# Refining an Antibody Against a HEAT Repeat Protein

The surface covered by this antibody lay across several helices and a connecting loop of a HEAT repeat domain-containing protein from Nostocales. It comprised a hydrophobic patch, a lysine-bearing loop and a cluster of acidic side chains.

Target sequence: MLQLAPTDSVAIVASFLFDPKEQICELAALTLGESRLEEAFDLLRNCWQQTRNVELRGTLLLAIGMLRQDKAIDYLISIVAQGKDIDAKDAIAALAIYREDRELWQRVDQASKQRANQ

Starting antibody Fv: VH: QVQLQQSGPGLVKPSQTLSLTCGISGDSISEGFNAWNWLRQSPSRGLEWLGRTLYSRGWKNDYAVSMKSRITINPDTSRNQFSLQLNSVTPEDTAVYYCAREAPEFISGLLVFSVVWGRGTLVTVSS VL: QSVLTQPPSASGTPGQRVTISCSGSSSNIGRNIDNWYQQVPGKPPKLLIYYKNRRSSGVSDRFSGSKSGTSASLAISGLQSEDEADYYCEADDLSDRTTVFGGGTKLTVL

Predicted complex (target, then binder):
Amino acid sequence: MLQLAPTDSVAIVASFLFDPKEQICELAALTLGESRLEEAFDLLRNCWQQTRNVELRGTLLLAIGMLRQDKAIDYLISIVAQGKDIDAKDAIAALAIYREDRELWQRVDQASKQRANQ
Amino acid sequence: QVQLQQSGPGLVKPSQTLSLTCGISGDSISEGFNAWNWLRQSPSRGLEWLGRTLYSRGWKNDYAVSMKSRITINPDTSRNQFSLQLNSVTPEDTAVYYCAREAPEFISGLLVFSVVWGRGTLVTVSS
Amino acid sequence: QSVLTQPPSASGTPGQRVTISCSGSSSNIGRNIDNWYQQVPGKPPKLLIYYKNRRSSGVSDRFSGSKSGTSASLAISGLQSEDEADYYCEADDLSDRTTVFGGGTKLTVL
């Protein structure tokens, strides 16, 4: 498991979300996701909204799901319902860690059906 | 302590496929965002990066532009190793081949980066 | 041919400071010259500097890296006979996610 240092290092790790090397960006994203720190959601979401790198976007959504925060889960479900096809696929994959949560997975299924009827 | 053990034939005939394997001890090939690289070195061409594989939501490969048409790098998680296949070799592919592990980590918010190299395998391409 | 240009050789006497340059032919490569390797004959390369100016674990503070524009430099202060080796810079090409090395610099300690 990746381990994050004290809270004041969150900004330092987040600065690597914009590193030129994709490997480092993805490592920073997962480190923030595993930290489960409250401030990590906005950092990950802002990076996701700015980057055009398809692989990094998928890893950012995975990291958002790892936070285990209601706002992160709500954000991912909104992407399943109304996002671009590739983003919705990645958001479903990011929510997969919750598939044993029946109430949450019903929401994911409903968002997927809403997408298909649009 | 991570160690890399290379294996494969030292002599390959022109037009055949060069095959090398890099075994990993002290780490798992599918854990973290470590990059698993193949490189080679010859007096005429110096040190060349050939390609890499890494695991991030799935396996991802990057190859040198000059090699893309001939190269394949395959991870093998069950044996904890990764391989190099270079098709249609010529004498210009004669070199010492290296595998290398690039390992970035965040430690207390600081990025720490390490590289572990295999010992190298001389491969001669000759009739 | 290398797209990272290094002098083919460099030299100094014990105790001196030596610098080795590395320049990229384009901004895609030159801005991302991040790593320096030392190679003693008969052994694989060893990472000295990463991320432009950070020393790898166990590397003496006599080694320092710097970067300006599309060029980078490795400096070795207090030169010692065991510093005699080949030195390579390395950069990523962000446009195609590939990695390139410089041609290497052979350092001789006189």

Residues are numbered sequentially along each chain, not by an antibody convention. Every structure and binding outcome here was computed, not measured.

In the starting model, heavy Phe106 and Leu111, in CDR-H3, covered the hydrophobic patch around target Phe16. Heavy Arg57 and Lys60 faced the acidic cluster of target Glu26, Glu55 and Asp90, while light Asp34 and Asp92 paired with target Lys21. Each round mutated the incumbent, the best design up to that point.

## Round 1: Heavy N34D and L111N, light L94F

Heavy N34D (CDR-H1), heavy L111N (CDR-H3) and light L94F (CDR-L3) together were strongly disfavored by the calculation. Heavy Asn34 had grazed target Gln23, heavy Leu111 had covered target Phe16 and Ile24, and light Leu94 had met target Pro20. The variant could not be placed reliably. A polar amide on the hydrophobic patch was a plausible cause, though not an isolated one.

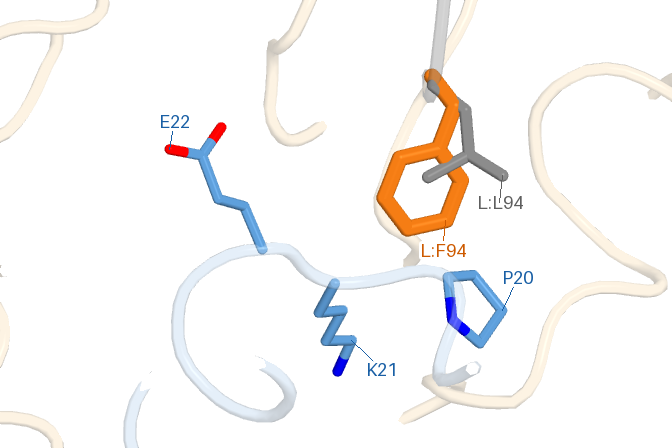
Light L94F, overlaid on the earlier pose, with the old side chain gray, the new one orange and target Pro20, Lys21 and Glu22 blue. These views use one predicted model apiece and draw its polar contacts as dashes; the text counts only contacts that most of the models share.

## Round 2: Heavy P104L

With heavy P104L, in CDR-H3, predicted affinity was far lower. Proline had rested against target Gln23, Ile24 and Leu27. The leucine variant yielded no dependable binding geometry, so its contacts offered no explanation, and the starting design stayed.

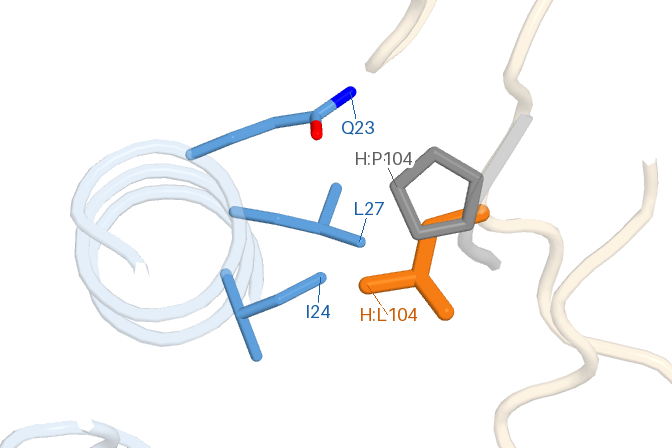
Heavy P104L, overlaid on the earlier pose, near target Gln23, Ile24 and Leu27.

## Round 3: Heavy L54V, R57N and G109L

A variant carrying heavy L54V and R57N (CDR-H2) with G109L (CDR-H3) was predicted to bind worse. Heavy Val54 still met target Gln23, and heavy Leu109 lay against target Ser9 and Val13. Heavy Asn57 hydrogen-bonded to target Glu26 but lacked arginine's salt bridges to target Glu55 and Asp90. The antibody shifted, also breaking the bridge from heavy Lys60 to target Glu26. Weaker charge pairing may have outweighed the added packing.

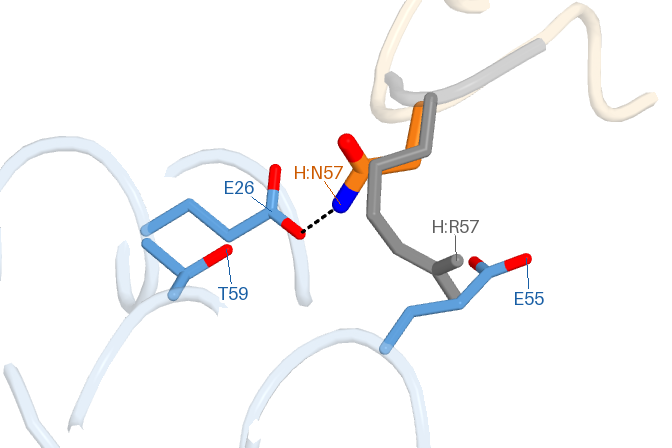
Heavy R57N with target Glu26, Glu55 and Thr59, the old binder superimposed on the new pose.

## Round 4: Heavy P104Y

The modelled interface improved with heavy P104Y, and this variant became the incumbent. Tyrosine kept proline's contacts with target Gln23 and Ile24, gave up Leu27 and reached Lys21 with a hydrogen bond. This comparison alone could not separate the value of that bond from a change in packing or loop shape.

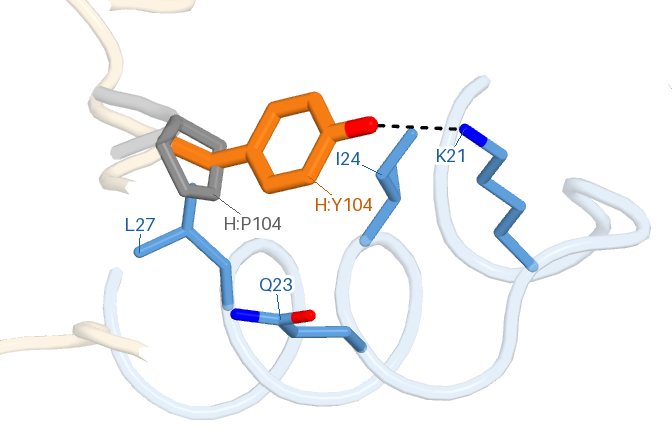
Heavy P104Y beside target Lys21, Gln23, Ile24 and Leu27.

## Round 5: Heavy L111V

Heavy L111V was predicted to be highly deleterious and was discarded. Leucine had covered target Phe16 and Ile24, whereas the valine variant's placement was uncertain. Valine is also hydrophobic, but shorter and branched nearer the backbone, which suggested that reach and shape mattered here.

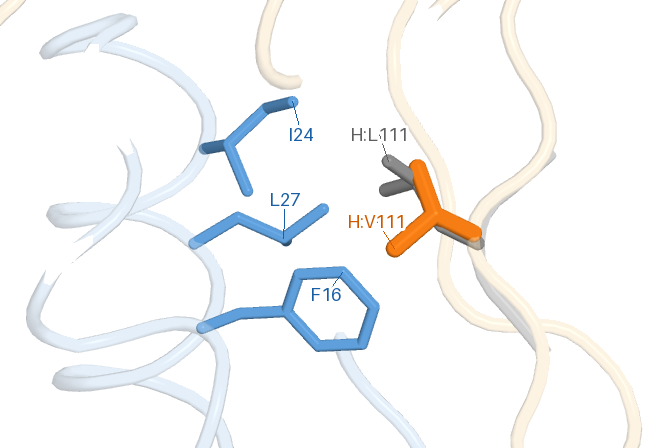
Heavy L111V facing target Phe16, Ile24 and Leu27.

## Round 6: Heavy F33Y, G109A and L111G

Combining heavy F33Y (CDR-H1) with G109A and L111G (CDR-H3) lowered predicted affinity sharply, leaving no trustworthy model of the complex. Heavy Phe33 had lain against target Glu26, Leu27 and Leu30, while heavy Gly109 had only skimmed the surface. Losing heavy Leu111 might have sufficed, given round 5, but the other mutations could have contributed.

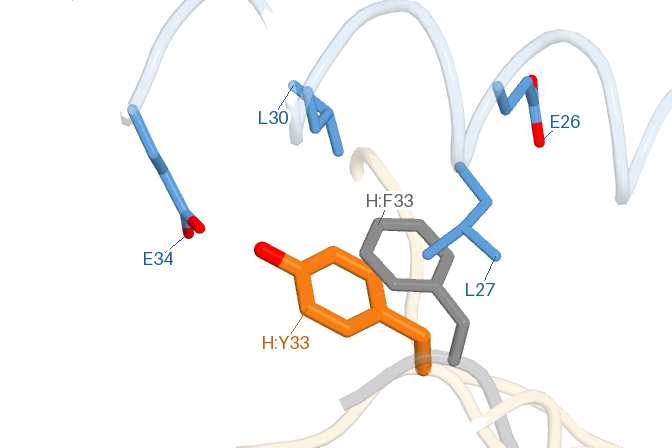
Heavy F33Y, overlaid on the earlier pose, near target Glu26, Leu27, Leu30 and Glu34.

## Round 7: Heavy G58Y, E105S and S108Q

Heavy G58Y (CDR-H2), E105S and S108Q (both CDR-H3) were jointly favored by the calculation, and all were carried forward. Where glycine had made no lasting contact, heavy Tyr58 leaned on target Glu55 and hydrogen-bonded to it. Heavy Ser105 and Gln108 remained marginal, and heavy Ser56 lost its hydrogen bond to target Glu26. The tyrosine may have helped, as may removing a negative charge near an acidic target, but neither was tested alone.

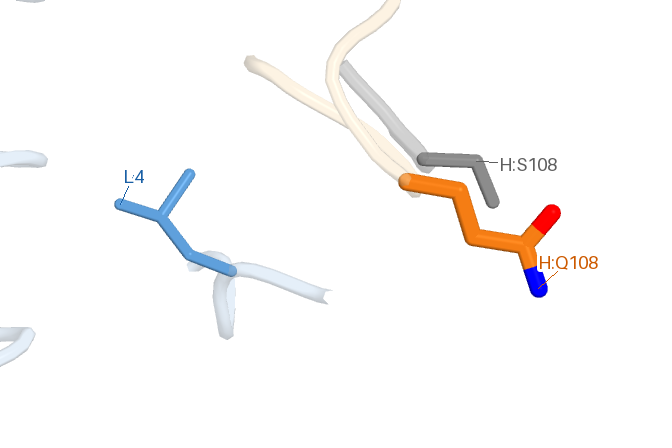
Heavy S108Q shown with target Leu4.

## Round 8: Heavy G109D

Heavy G109D, in CDR-H3, was predicted to be neutral and was not kept. Glycine had brushed target Ser9, Ile12 and Val13; aspartate pressed against Ser9 and Ile12 and hydrogen-bonded to the serine. The cost of partly burying a carboxylate may have cancelled those gains.

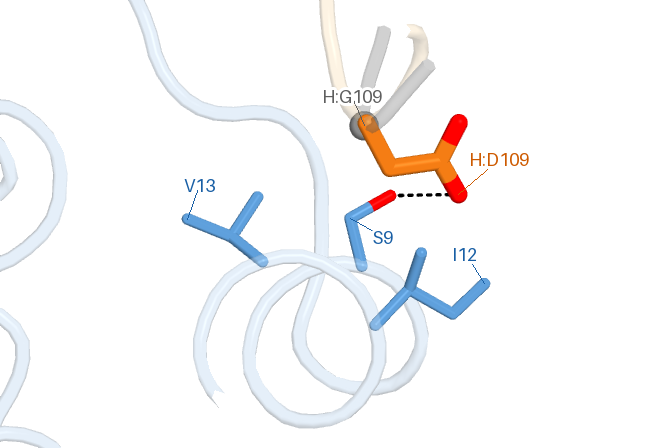
Heavy G109D next to target Ser9, Ile12 and Val13.

## Round 9: Heavy Y104F

Predicted affinity hardly changed with heavy Y104F, so tyrosine stayed. Phenylalanine preserved the packing against target Gln23 and Ile24 but, lacking a hydroxyl, lost the hydrogen bond to target Lys21. That bond therefore seemed to explain little of the gain in round 4.

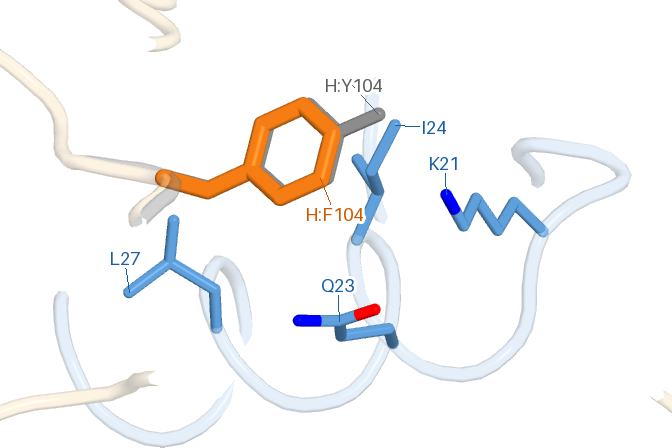
Heavy Y104F among target Lys21, Gln23, Ile24 and Leu27.

## Round 10: Heavy G32R

Heavy G32R, in CDR-H1, was neither favored nor disfavored by the calculation. Glycine had no consistent partner, and arginine made only glancing contact with target Leu30, Leu62 and Met66, nonpolar residues with little to offer a charge. Heavy Arg57 also lost its packing against target Thr59. The incumbent stood.

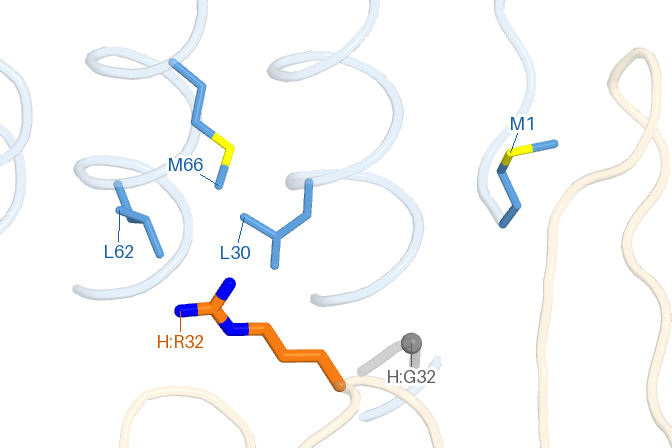
Heavy G32R with target Met1, Leu30, Leu62 and Met66.

## Round 11: Heavy G32K

The heavy G32K variant was predicted to bind about as well as the incumbent, which was retained. Lysine added only a faint contact with target Leu30. As with arginine, the positive charge apparently found no useful partner.

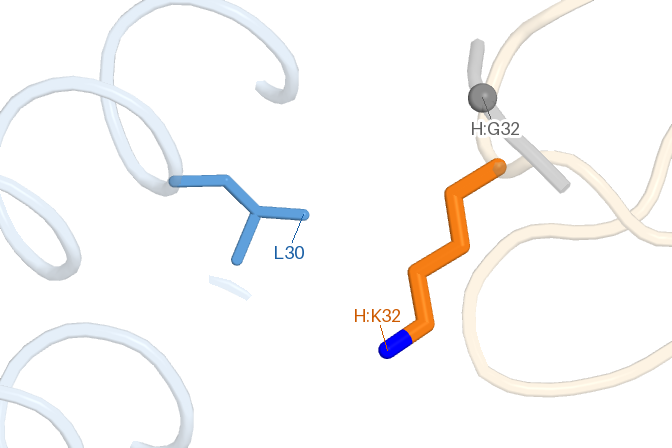
Heavy G32K near target Leu30, the old binder superimposed on the new pose.

## Round 12: Heavy F33W, R57K and Y104R

With heavy F33W, R57K and Y104R, one in each heavy CDR, the modelled interface deteriorated severely. The antibody moved, although heavy Trp33 still met target Leu27 and Leu30. Heavy Lys57 touched target Gly58 but lost the salt bridges to Glu55 and Asp90, and heavy Arg104 merely grazed target Gln23 and Leu27. Lysine may have been unable to span both acids as arginine's broad guanidinium group had, but the individual effects were unresolved.

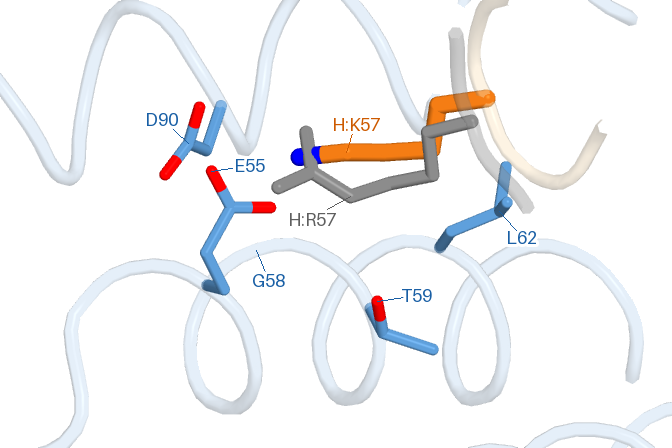
Heavy R57K facing target Glu55, Gly58, Thr59, Leu62 and Asp90.

## Round 13: Heavy Y104M

Heavy Y104M was predicted to be beneficial and entered the incumbent. Methionine lay against target Gln23, giving up tyrosine's contacts with Lys21 and Ile24. Elsewhere, heavy Phe33 gained packing with target Gln23, as did light Asp92 with target Lys21, and heavy Ser56 regained its bond to target Glu26. Heavy Leu111, however, lost target Ile24.

A flexible, unbranched side chain may have let its neighbors settle. Hydrophobicity alone could not account for the result, since leucine had fared so poorly here in the starting design.

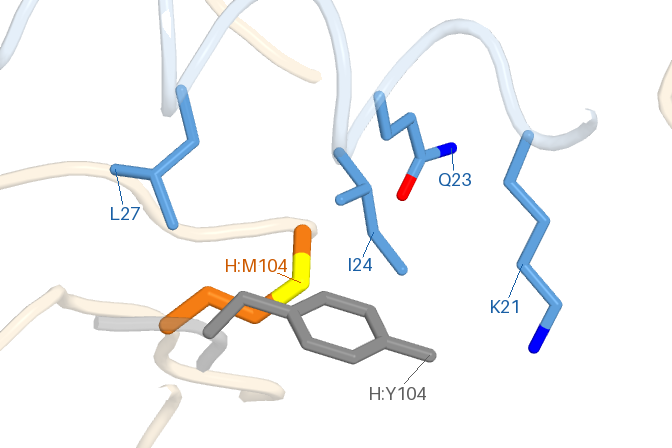
Heavy Y104M alongside target Lys21, Gln23, Ile24 and Leu27.

## Round 14: Heavy G32R and A35D, light I33K

Heavy G32R and A35D (CDR-H1), together with light I33K (CDR-L1), gave lower predicted affinity. None of the replaced residues had steadily engaged the target. Heavy Arg32 now met target Leu30 and heavy Asp35 hydrogen-bonded to target Gln23, but light Lys33 sat close to target Lys21. Repulsion between the lysines was a possible cause, as was the loss of contacts that heavy Phe33 and Ser56 had just gained.

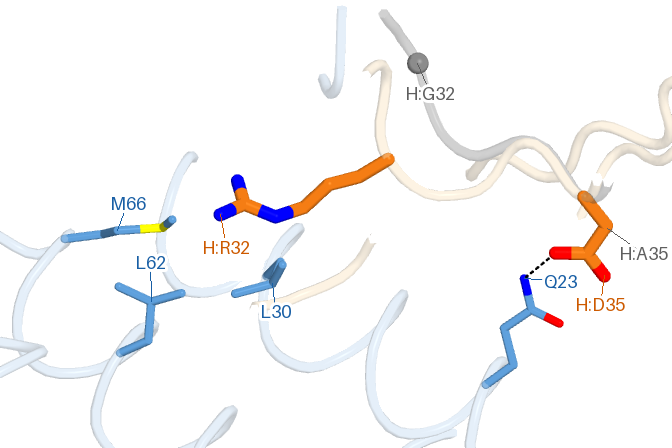
Heavy G32R and A35D with target Gln23, Leu30, Leu62 and Met66, the old binder superimposed on the new pose.

## Round 15: Light N32M

Light N32M, in CDR-L1, left predicted binding essentially unchanged and was not adopted. Asparagine had scarcely reached target Pro20, whereas methionine rested on both Pro20 and Lys21. Extra packing on this loop apparently added little.

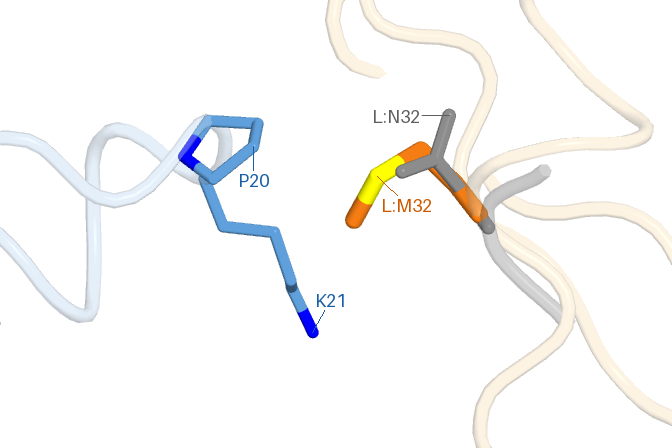
Light N32M beside target Pro20 and Lys21.

## Round 16: Heavy Q108L

The calculation treated heavy Q108L, in CDR-H3, as neutral, and glutamine remained. It had contacted target Ala5 and made a backbone hydrogen bond with Ser9, while leucine only skimmed target Gln3, Ala5 and Ser9. These peripheral contacts seemed dispensable.

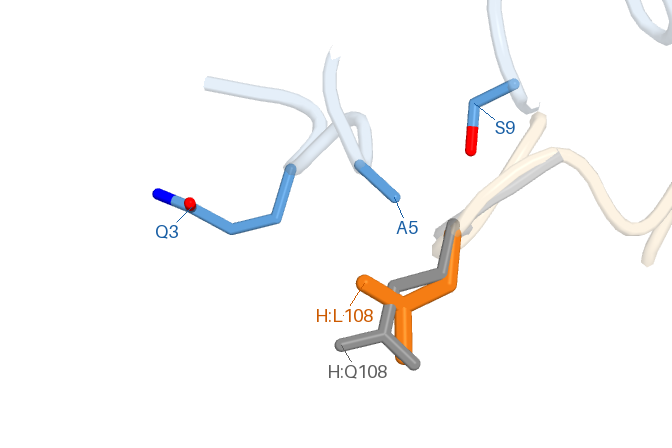
Heavy Q108L near target Gln3, Ala5 and Ser9.

## The resulting design

The best design overall came from round 13. It carried heavy G58Y, P104M, E105S and S108Q with an unchanged light chain. Its interface was modelled with confidence, and it was predicted to bind far better than the starting antibody.

Final sequence: VH: QVQLQQSGPGLVKPSQTLSLTCGISGDSISEGFNAWNWLRQSPSRGLEWLGRTLYSRYWKNDYAVSMKSRITINPDTSRNQFSLQLNSVTPEDTAVYYCAREAMSFIQGLLVFSVVWGRGTLVTVSS VL: QSVLTQPPSASGTPGQRVTISCSGSSSNIGRNIDNWYQQVPGKPPKLLIYYKNRRSSGVSDRFSGSKSGTSASLAISGLQSEDEADYYCEADDLSDRTTVFGGGTKLTVL

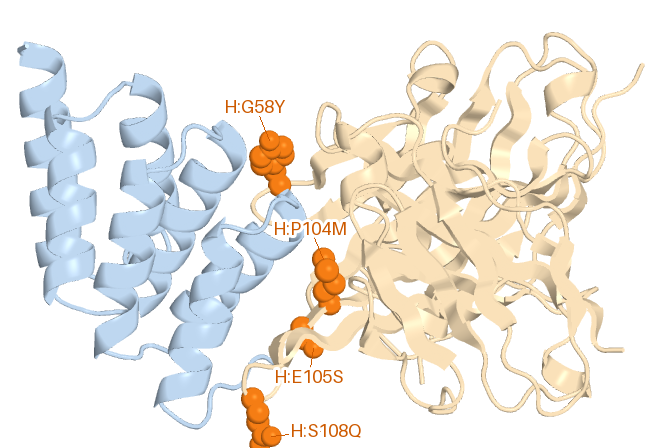
The whole final complex, with the target pale blue, the binder pale orange and side chains that differ from the start as orange spheres.

## What this target wants from a binder

On the hydrophobic patch, the predictions favored large nonpolar side chains. Heavy Phe106, never mutated, spanned target Val13, Phe16, Leu27, Ala28 and Thr31. Heavy Leu111 also covered target Phe16, and every variant lacking it was strongly disfavored. Beside target Gln23, heavy position 104 did best with methionine, followed by tyrosine or phenylalanine, while heavy Phe33 extended the packing to target Leu30.

At the acidic cluster, the favored designs supplied positive charges and hydrogen-bond donors. Heavy Arg57 bridged target Glu55 and Asp90, supported by heavy Ser56, Tyr58 and Lys60. At the loop, light Asp34 and Asp92 paired with target Lys21, and light Arg97 with target Glu22, although these pairings were never tested by mutation.

The predictions argued against shortening heavy Leu111 or placing leucine at heavy 104. Less certainly, because the mutations came in groups, they argued against replacing heavy Arg57 or adding positive charge beside target Lys21. Extra contacts at heavy 32, heavy 109 and light 32 brought no predicted gain on their own.